The target is a PAS fold-4 domain-containing protein from Acidobacteriota.

Target sequence: MGISVTNKQKFFGLVELDASGRVVFCSPMGENNFSSNIAEGVRGRDFFTEVAPFENAEEFRQCINNFRVSSRQASSINFTCRYKDGPLNVRVLLARIRERSDEHLTKSILVHMRKAQ

Starting minibinder sequence: MRISIIFRERVIDENTGRPIYLYFVRVIYRGRTYPFYTEVPASDPNADRNAKRKVRRMARRALQ

Structure prediction before any mutation:
């Protein structure tokens, strides 16, 4: 499976986002969206405008924000990313990472995206 | 390296209609913590053990 980030601009795999939507961590998952060099290059960038800027990315940001203000530890949703070359269905798993010093504080959100049928 | 499950959620796999466990798993390696993701059939009586085994393989490829 080759990597074609510049031509497709599609993200699959695991990312950890802070409260502003910036990338804290990317984990290479064997999908072809990331290499370790690319993963290091995205740390600190806004996920929705700089890493995976599909046409309805702000709708996705809102889904994650809705999860963040909920009390749920994890959630699984289906989402449709809209690209110029057509829609792409993804399954998204969200999980909260809490601060060690204060469990009421959310440190970050884990996001996993995979293709859906 | 040390491996522990952060979270497991049981869902129905929309592709197969069968229950699966979704995992976020923490790996501690050389003083740093790394999250990983994996899936295991919920029918697997060793699901947690197998999830950790899969993540161990992923972590070796990613971190070593």
């Amino acid at each position: 499976m080759g990597i074609s980030v510049t031509n497709k601009q599609k993200f699959f795999g695991l990312v950890e986002l802070d409260a502003s939507g910036r990338v804290v961590f990317c984990s290479p998952m064997g999908e072809n969206n990331f290499s370790s060099n690319i993963a290091e290059g995205v740390r600190g960038r806004d996920f929705f405008t700089e890493v995976a800027p599909f046409e309805n990315a702000e709708e996705f940001r809102q889904c994650i924000n809705n999860f963040r203000v909920s009390s749920r530890q994890a959630s699984s949703i289906n989402f449709t990313c809209r690209y110029k070359d057509g829609p792409l269905n993804v399954r998204v798993l969200l999980a909260r990472i809490r601060e060690r010093s204060d469990e009421h504080l959310t440190k970050s959100i884990l996001v996993h995206m995979r293709k859906a049928q | 390296m040390r491996i522990s499950i952060i979270f497991r959620e049981r869902v129905i796999d929309e592709n197969t209609g069968r229950p699966i466990y979704l995992y976020f798993v923490r790996v501690i390696y050389r003083g740093r913590t790394y999250p990983f993701y994996t899936e295991v059939p919920a029918s697997d009586p060793n699901a947690d053990r197998n999830a950790k085994r899969k993540v161990r393989r992923m972590a070796r490829r990613a971190l070593q």

All structures and effects on binding described here are computed predictions, presumably reasonable but not measured.

## Trial 1: I20Y

Binder residue I20, on strand 2, makes no steady contact with the target. Benchmarked against the starting design, which is the first incumbent, the I20Y variant ranks lower for predicted binding and is dropped. It cannot be placed reliably on the target, so contacts do not explain the loss.

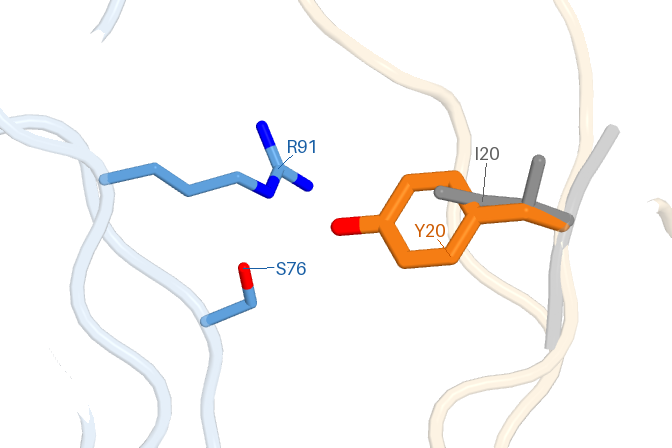
I20Y laid onto the earlier pose, with the old side chain gray, the new one orange, and target S76 and R91 blue. Only one of the repeated predictions is pictured each time, with dashes for its possible hydrogen bonds; only those that persist from model to model count as bonds in the text.

## Trial 2: E9S

On binder strand 1, E9 grazes target A74, S75, S76 and L93. The predicted effect of E9S is that binding gets neither stronger nor weaker, and the incumbent stays. Serine still brushes target S76 and L93, which suggests that the glutamate's length and charge bring little net benefit.

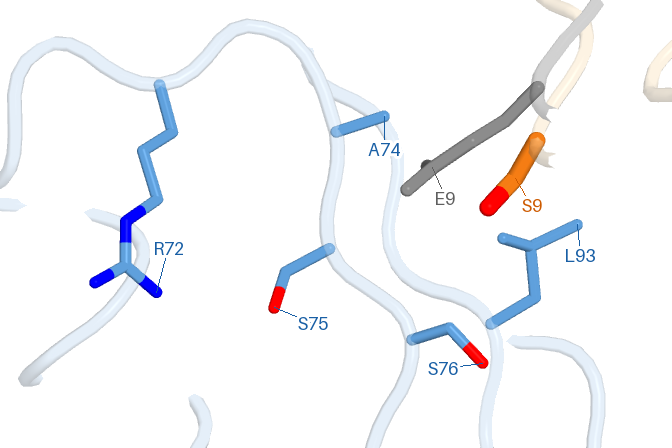
E9S beside target R72, A74, S75, S76 and L93.

## Trial 3: E39W

Binder E39, on strand 3, lies against target R114 and forms a salt bridge with it. If E39W is introduced, binding is expected to weaken, so glutamate is kept. No dependable pose emerges. Tryptophan is bulky and neutral, and the likely cost is the lost charge pairing, a poor fit, or both.

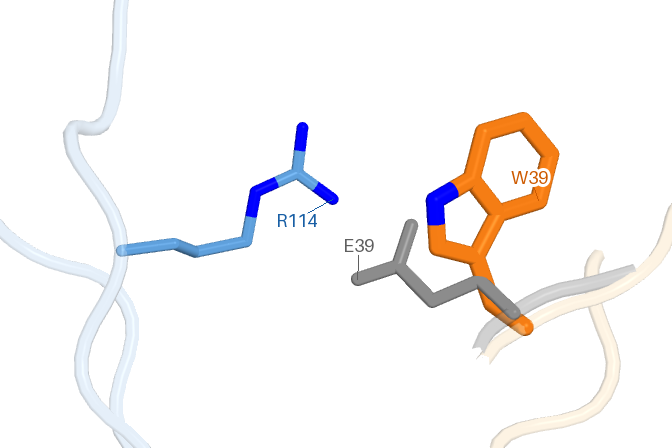
E39W laid onto the earlier pose, next to target R114.

## Trial 4: F7E

The ring of binder F7, on strand 1, rests on target Q73 and A74. By prediction, the F7E variant should bind far less tightly than the incumbent, and it is discarded. Its position on the target is uncertain. One possibility is that the carboxylate would be partly buried without a compensating partner; the result does not establish that a ring is needed.

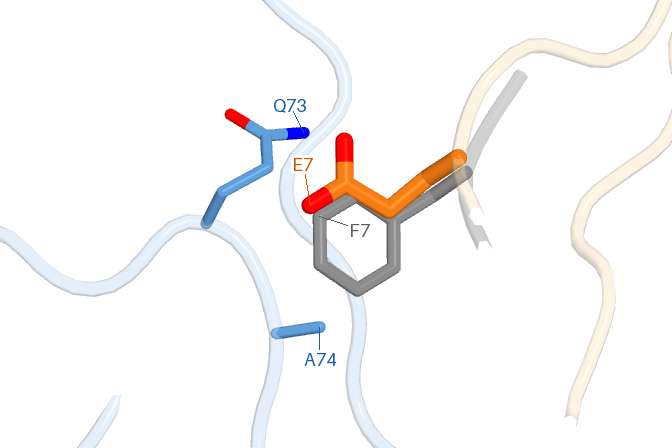
F7E superimposed on the earlier pose, with target Q73 and A74.

## Trial 5: V11E+L22A

Binder V11, on strand 1, lightly contacts target S76 and R91, while L22, on strand 2, leans on target L93. Predicted binding by the V11E+L22A variant surpasses that of the incumbent, and both swaps are carried forward.

E11 forms a salt bridge with target R91, which loses its bridge to binder E14, and A22 only skims target L93. A charge pair anchored on a strand may be steadier than one made from a loop, but neither swap is tested alone, so neither can take the credit.

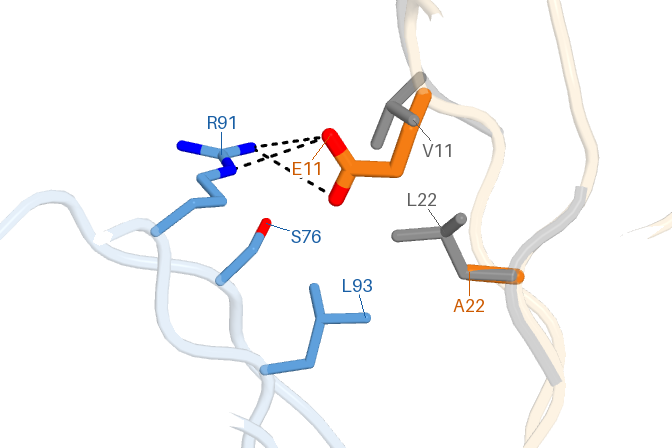
V11E+L22A near target S76, R91 and L93, with the old binder laid onto the new pose.

## Trial 6: M58E

M58 sits on the binder's helix and has no consistent partner on the target. Against the incumbent, the M58E variant ranks higher for predicted binding and takes its place. E58 has no steady partner in this model either, so contacts leave the gain unexplained. Glutamate may simply suit an exposed helical site.

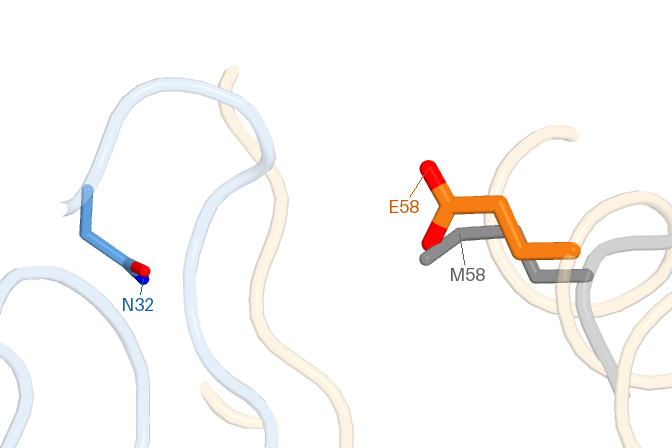
M58E shown with target N32.

## Trial 7: Y37N

Binder Y37, on strand 3, sits against target H112. The predicted effect of Y37N is that binding gets much weaker, and tyrosine stays. The variant yields no trustworthy arrangement of the complex. A small amide probably cannot replace the broad surface that an aromatic ring offers the histidine.

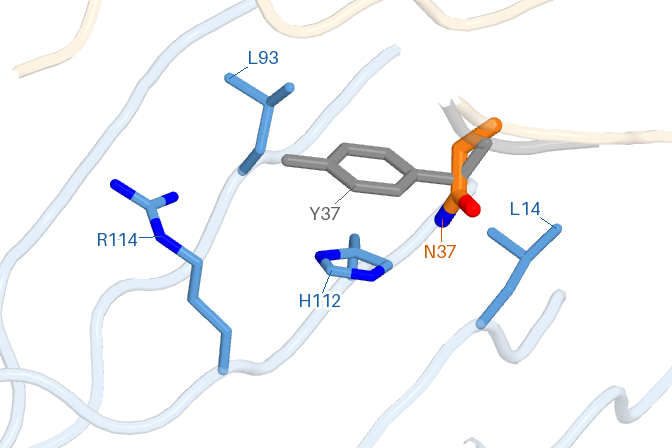
Y37N laid onto the earlier pose, among target L14, L93, H112 and R114.

## Trial 8: P35I

Also on binder strand 3, P35 nestles among target L14, F25 and L110. If P35I is introduced, binding is expected to weaken sharply, so the swap is rejected. Isoleucine keeps target L14 and L110 and reaches I97 but loses F25, while binder F7 gains contact with target A95. Hydrophobicity alone seems insufficient: proline's compact ring or its constrained backbone may set the fit.

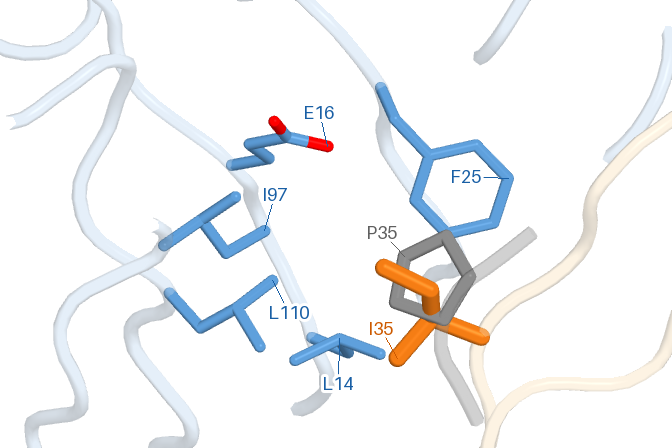
P35I among target L14, E16, F25, I97 and L110.

## Trial 9: F24R

From binder strand 2, F24 presses into a largely nonpolar patch formed by target L14, L93, A95, L110 and H112. The F24R variant is predicted to bind far less tightly than the incumbent and is set aside. No clear binding mode is found. Arginine presumably gives up the ring's packing while bringing a charge into a site ill suited to it.

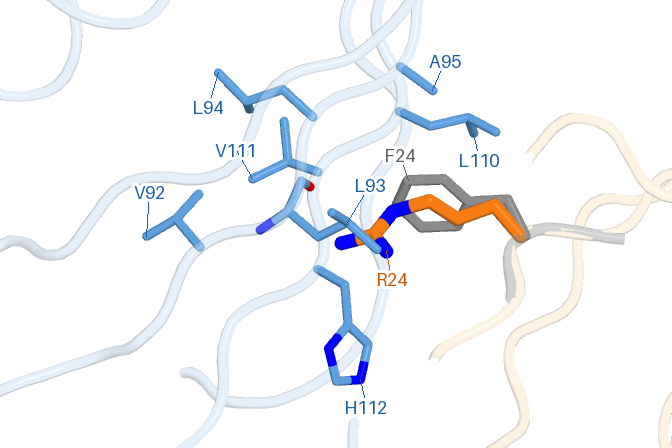
F24R superimposed on the earlier pose, with target residues including L93, A95, L110 and H112.

## Trial 10: Y37T

This swap replaces binder Y37, the partner of target H112, with threonine. Predicted binding by the Y37T variant trails far behind that of the incumbent, which is retained. The pose is again uncertain. Threonine generally favors strands and asparagine does not, so their shared outcome points to the missing tyrosine side chain more than to strand stability.

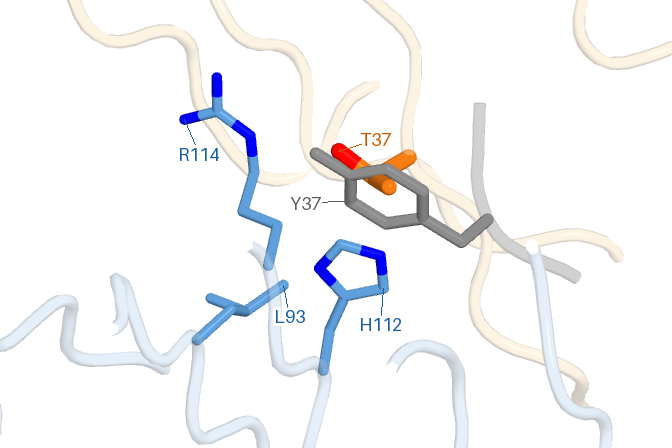
Y37T beside target L93, H112 and R114.

## Trial 11: E9L

In the incumbent, binder E9 hydrogen-bonds to target S76 and lies against L93. Benchmarked against that design, the E9L variant ranks higher for predicted binding and becomes the incumbent.

Leucine settles onto target A74 and S75. Nearby, binder F7 gains packing against target Q73, and binder E11 and Y37 against target L93. Since serine made little difference earlier, the benefit probably comes from adding nonpolar surface and not merely from removing a charge.

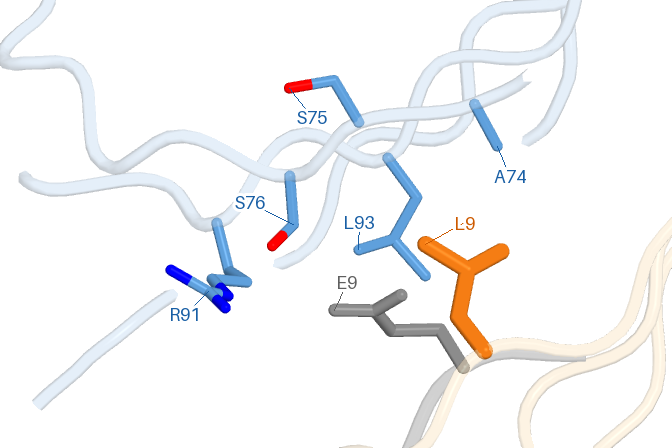
E9L with target A74, S75, S76, R91 and L93.

## Trial 12: F7A

Binder F7 lies across target Q73 and A74. The predicted effect of F7A is that binding gets stronger, and the swap is adopted.

Alanine only brushes target A74 and A95, but neighboring binder I6 gains a backbone hydrogen bond to target Q73. Removing the ring may let the two strands approach more closely. Although the background has changed since F7E, that loss now looks more like a cost of glutamate than a need for phenylalanine.

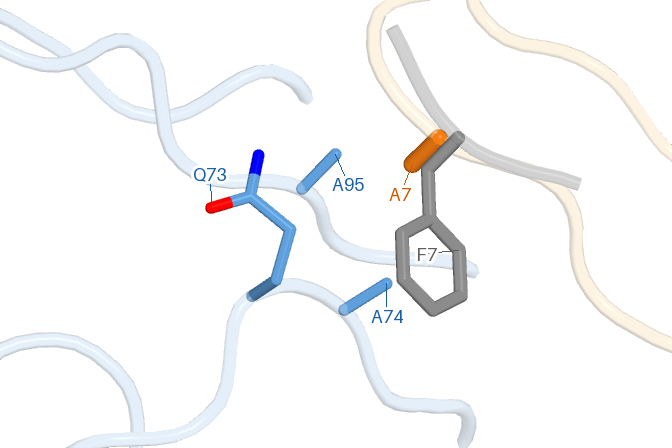
F7A next to target Q73, A74 and A95.

## Trial 13: F36D

On binder strand 3, F36 makes only glancing contact with target L14. If F36D is introduced, binding is expected to stay about the same, so the incumbent stands. Aspartate touches L14 just as lightly, while binder I6 gains contact with target I97 and binder Y34 with target F25. Position 36 probably tolerates charge because adjacent strand residues point in opposite directions, turning it away from the face that P35 and Y37 use.

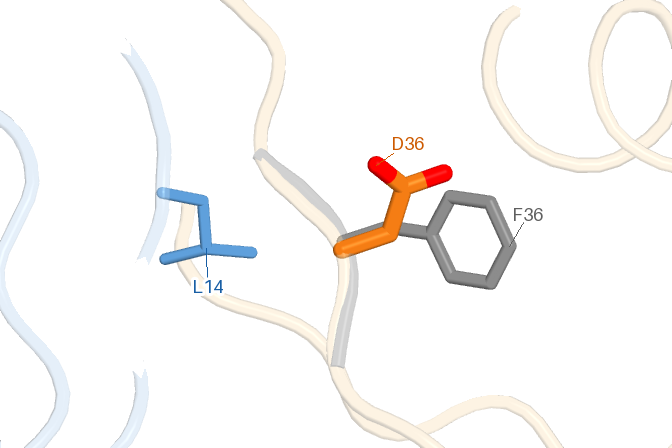
F36D shown with target L14.

## Trial 14: F24I+P35Y

Binder F24 now contacts target L14, L93, L94, A95, L110 and H112, and binder P35 contacts target L14, F25 and L110. By prediction, the F24I+P35Y variant should bind less tightly than the incumbent, and neither swap is kept.

I24 retains only target L14 and L93, while Y35 meets target F25, I97 and L110. Binder L9 gains target S76, and binder F36 and A62 reach target M29. However, binder I6 loses its hydrogen bond to target Q73, and binder E11 loses its packing with target L93 and a salt bridge to R114. The binder seems to shift into a poorer fit, though the cost cannot be divided between the swaps.

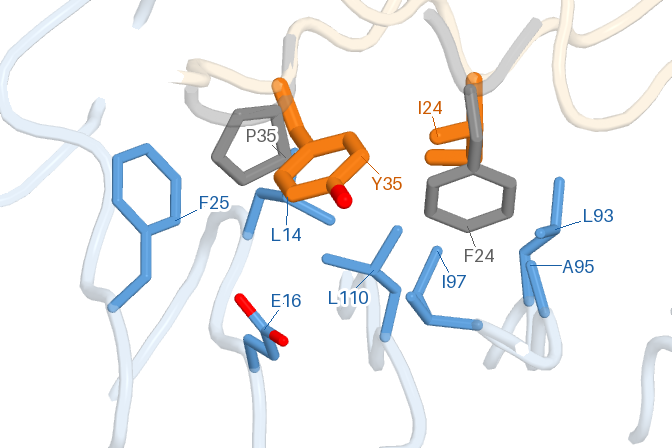
F24I+P35Y among target L14, E16, F25, L93, A95, I97 and L110.

## Trial 15: R61L

R61, on the binder's helix, has no lasting contact with the target. Predicted binding by the R61L variant resembles that of the incumbent, and arginine remains. Leucine finds no partner either, suggesting that this position lies outside the working interface.

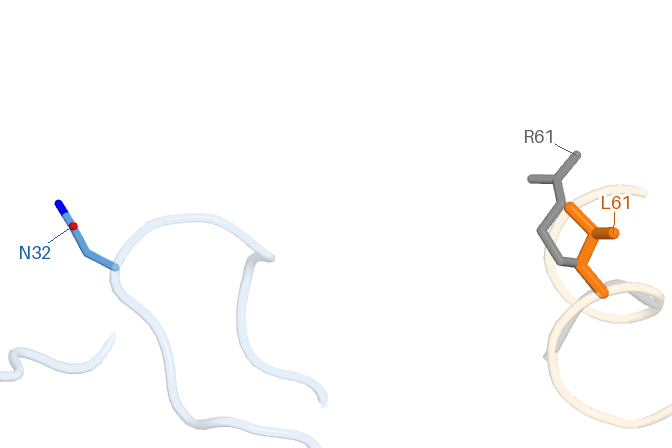
R61L shown with target N32.

## Trial 16: E58Y

In the current model, binder E58 rests against target N32. Compared with the incumbent, the E58Y variant ranks about equally for predicted binding and is not adopted. Tyrosine instead lies against target E31 and hydrogen-bonds to it. The earlier gain over methionine therefore seems not to require a negative charge.

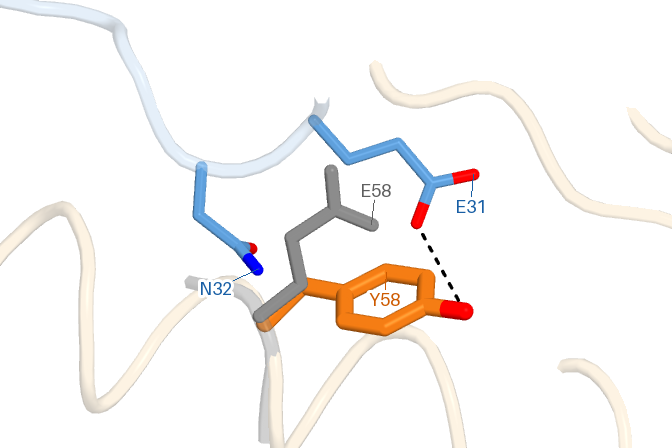
E58Y beside target E31 and N32.

## Trial 17: I12K

Binder I12, on strand 1, just reaches target R114. The predicted effect of I12K is that binding gets neither stronger nor weaker, so isoleucine stays. K12 makes a backbone hydrogen bond to R114, but binder E14 loses its packing against target A116 and its hydrogen bond to the backbone of target Q117. The gain and the losses may cancel.

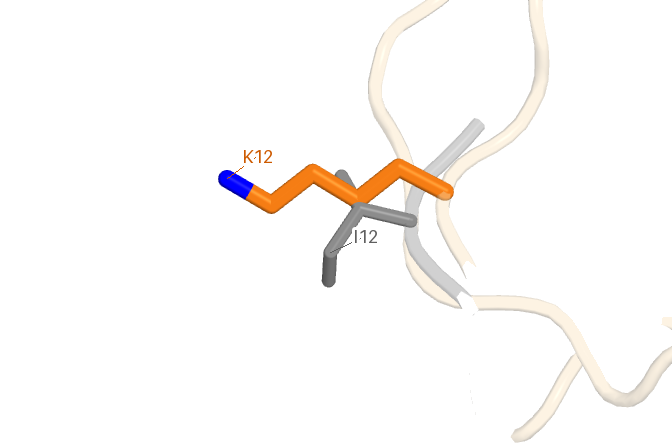
I12K, with no target residue near enough to be drawn.

## Trial 18: L9V+F36I

Binder L9 sits on target A74 and S75, and binder F36 grazes target L14. If L9V+F36I is introduced, binding is expected to change little, and the incumbent holds.

V9 moves to target L93, and I36 meets target N33 and F34. On the binder's helix, E58 hydrogen-bonds to target N33 and joins A59 against target F34, while binder P35 loses its packing with target L14. New loop contacts may offset what is lost on the sheet, but the swaps' separate effects are unknown.

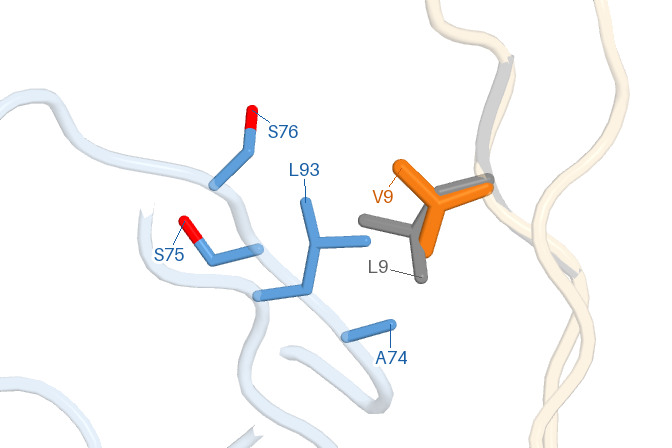
L9V with target A74, S75, S76 and L93.

## Trial 19: E14Q

From a binder loop, E14 lies against target A116 and Q117 and hydrogen-bonds to the Q117 backbone. The E14Q variant is predicted to bind about as well as the incumbent and is not carried forward. Glutamine keeps target A116 and bonds to the backbone of K115 instead. Polar contact with the backbone here apparently needs no charge.

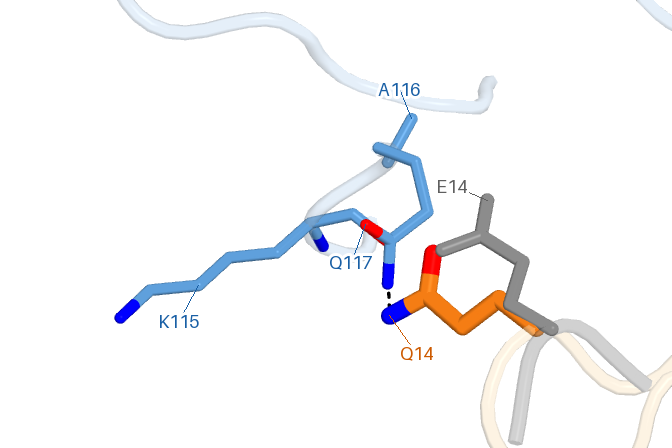
E14Q beside target K115, A116 and Q117.

## The final design

The best design of the series carries F7A+E9L+V11E+L22A+M58E. It ranks far above the start for predicted binding, and its interface is modelled with confidence.

Final sequence: MRISIIARLREIDENTGRPIYAYFVRVIYRGRTYPFYTEVPASDPNADRNAKRKVRREARRALQ

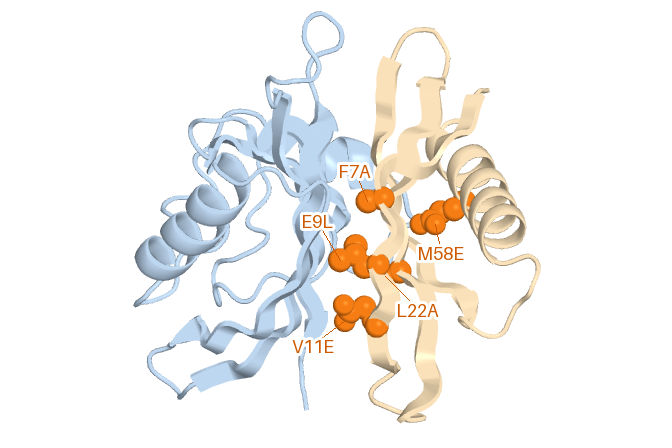
The final complex, with the target pale blue, the binder pale orange, and side chains that differ from the start as orange spheres.

## What the target wants

The predictions favor a binder that covers the nonpolar face of the target's sheet with closely fitting rings: F24 on the patch around target L14, L93 and L110, P35 against target L14, F25 and L110, and Y37 against target L93 and H112.

Along binder strand 1, they favor a small residue at position 7, which seems to let I6 bond to target Q73, and a nonpolar one such as leucine at 9. Glutamate at 11, tested only together with alanine at 22, pairs with target R91 and R114. At binder position 58, glutamate ranks above methionine, and tyrosine does about as well as glutamate. Positions 12, 14, 36 and 61 tolerate the swaps tried.

The predictions count most heavily against glutamate at binder position 7, arginine at 24, isoleucine at 35 and small polar residues at 37. They also disfavor tyrosine at 20, tryptophan at 39 and the combination F24I+P35Y.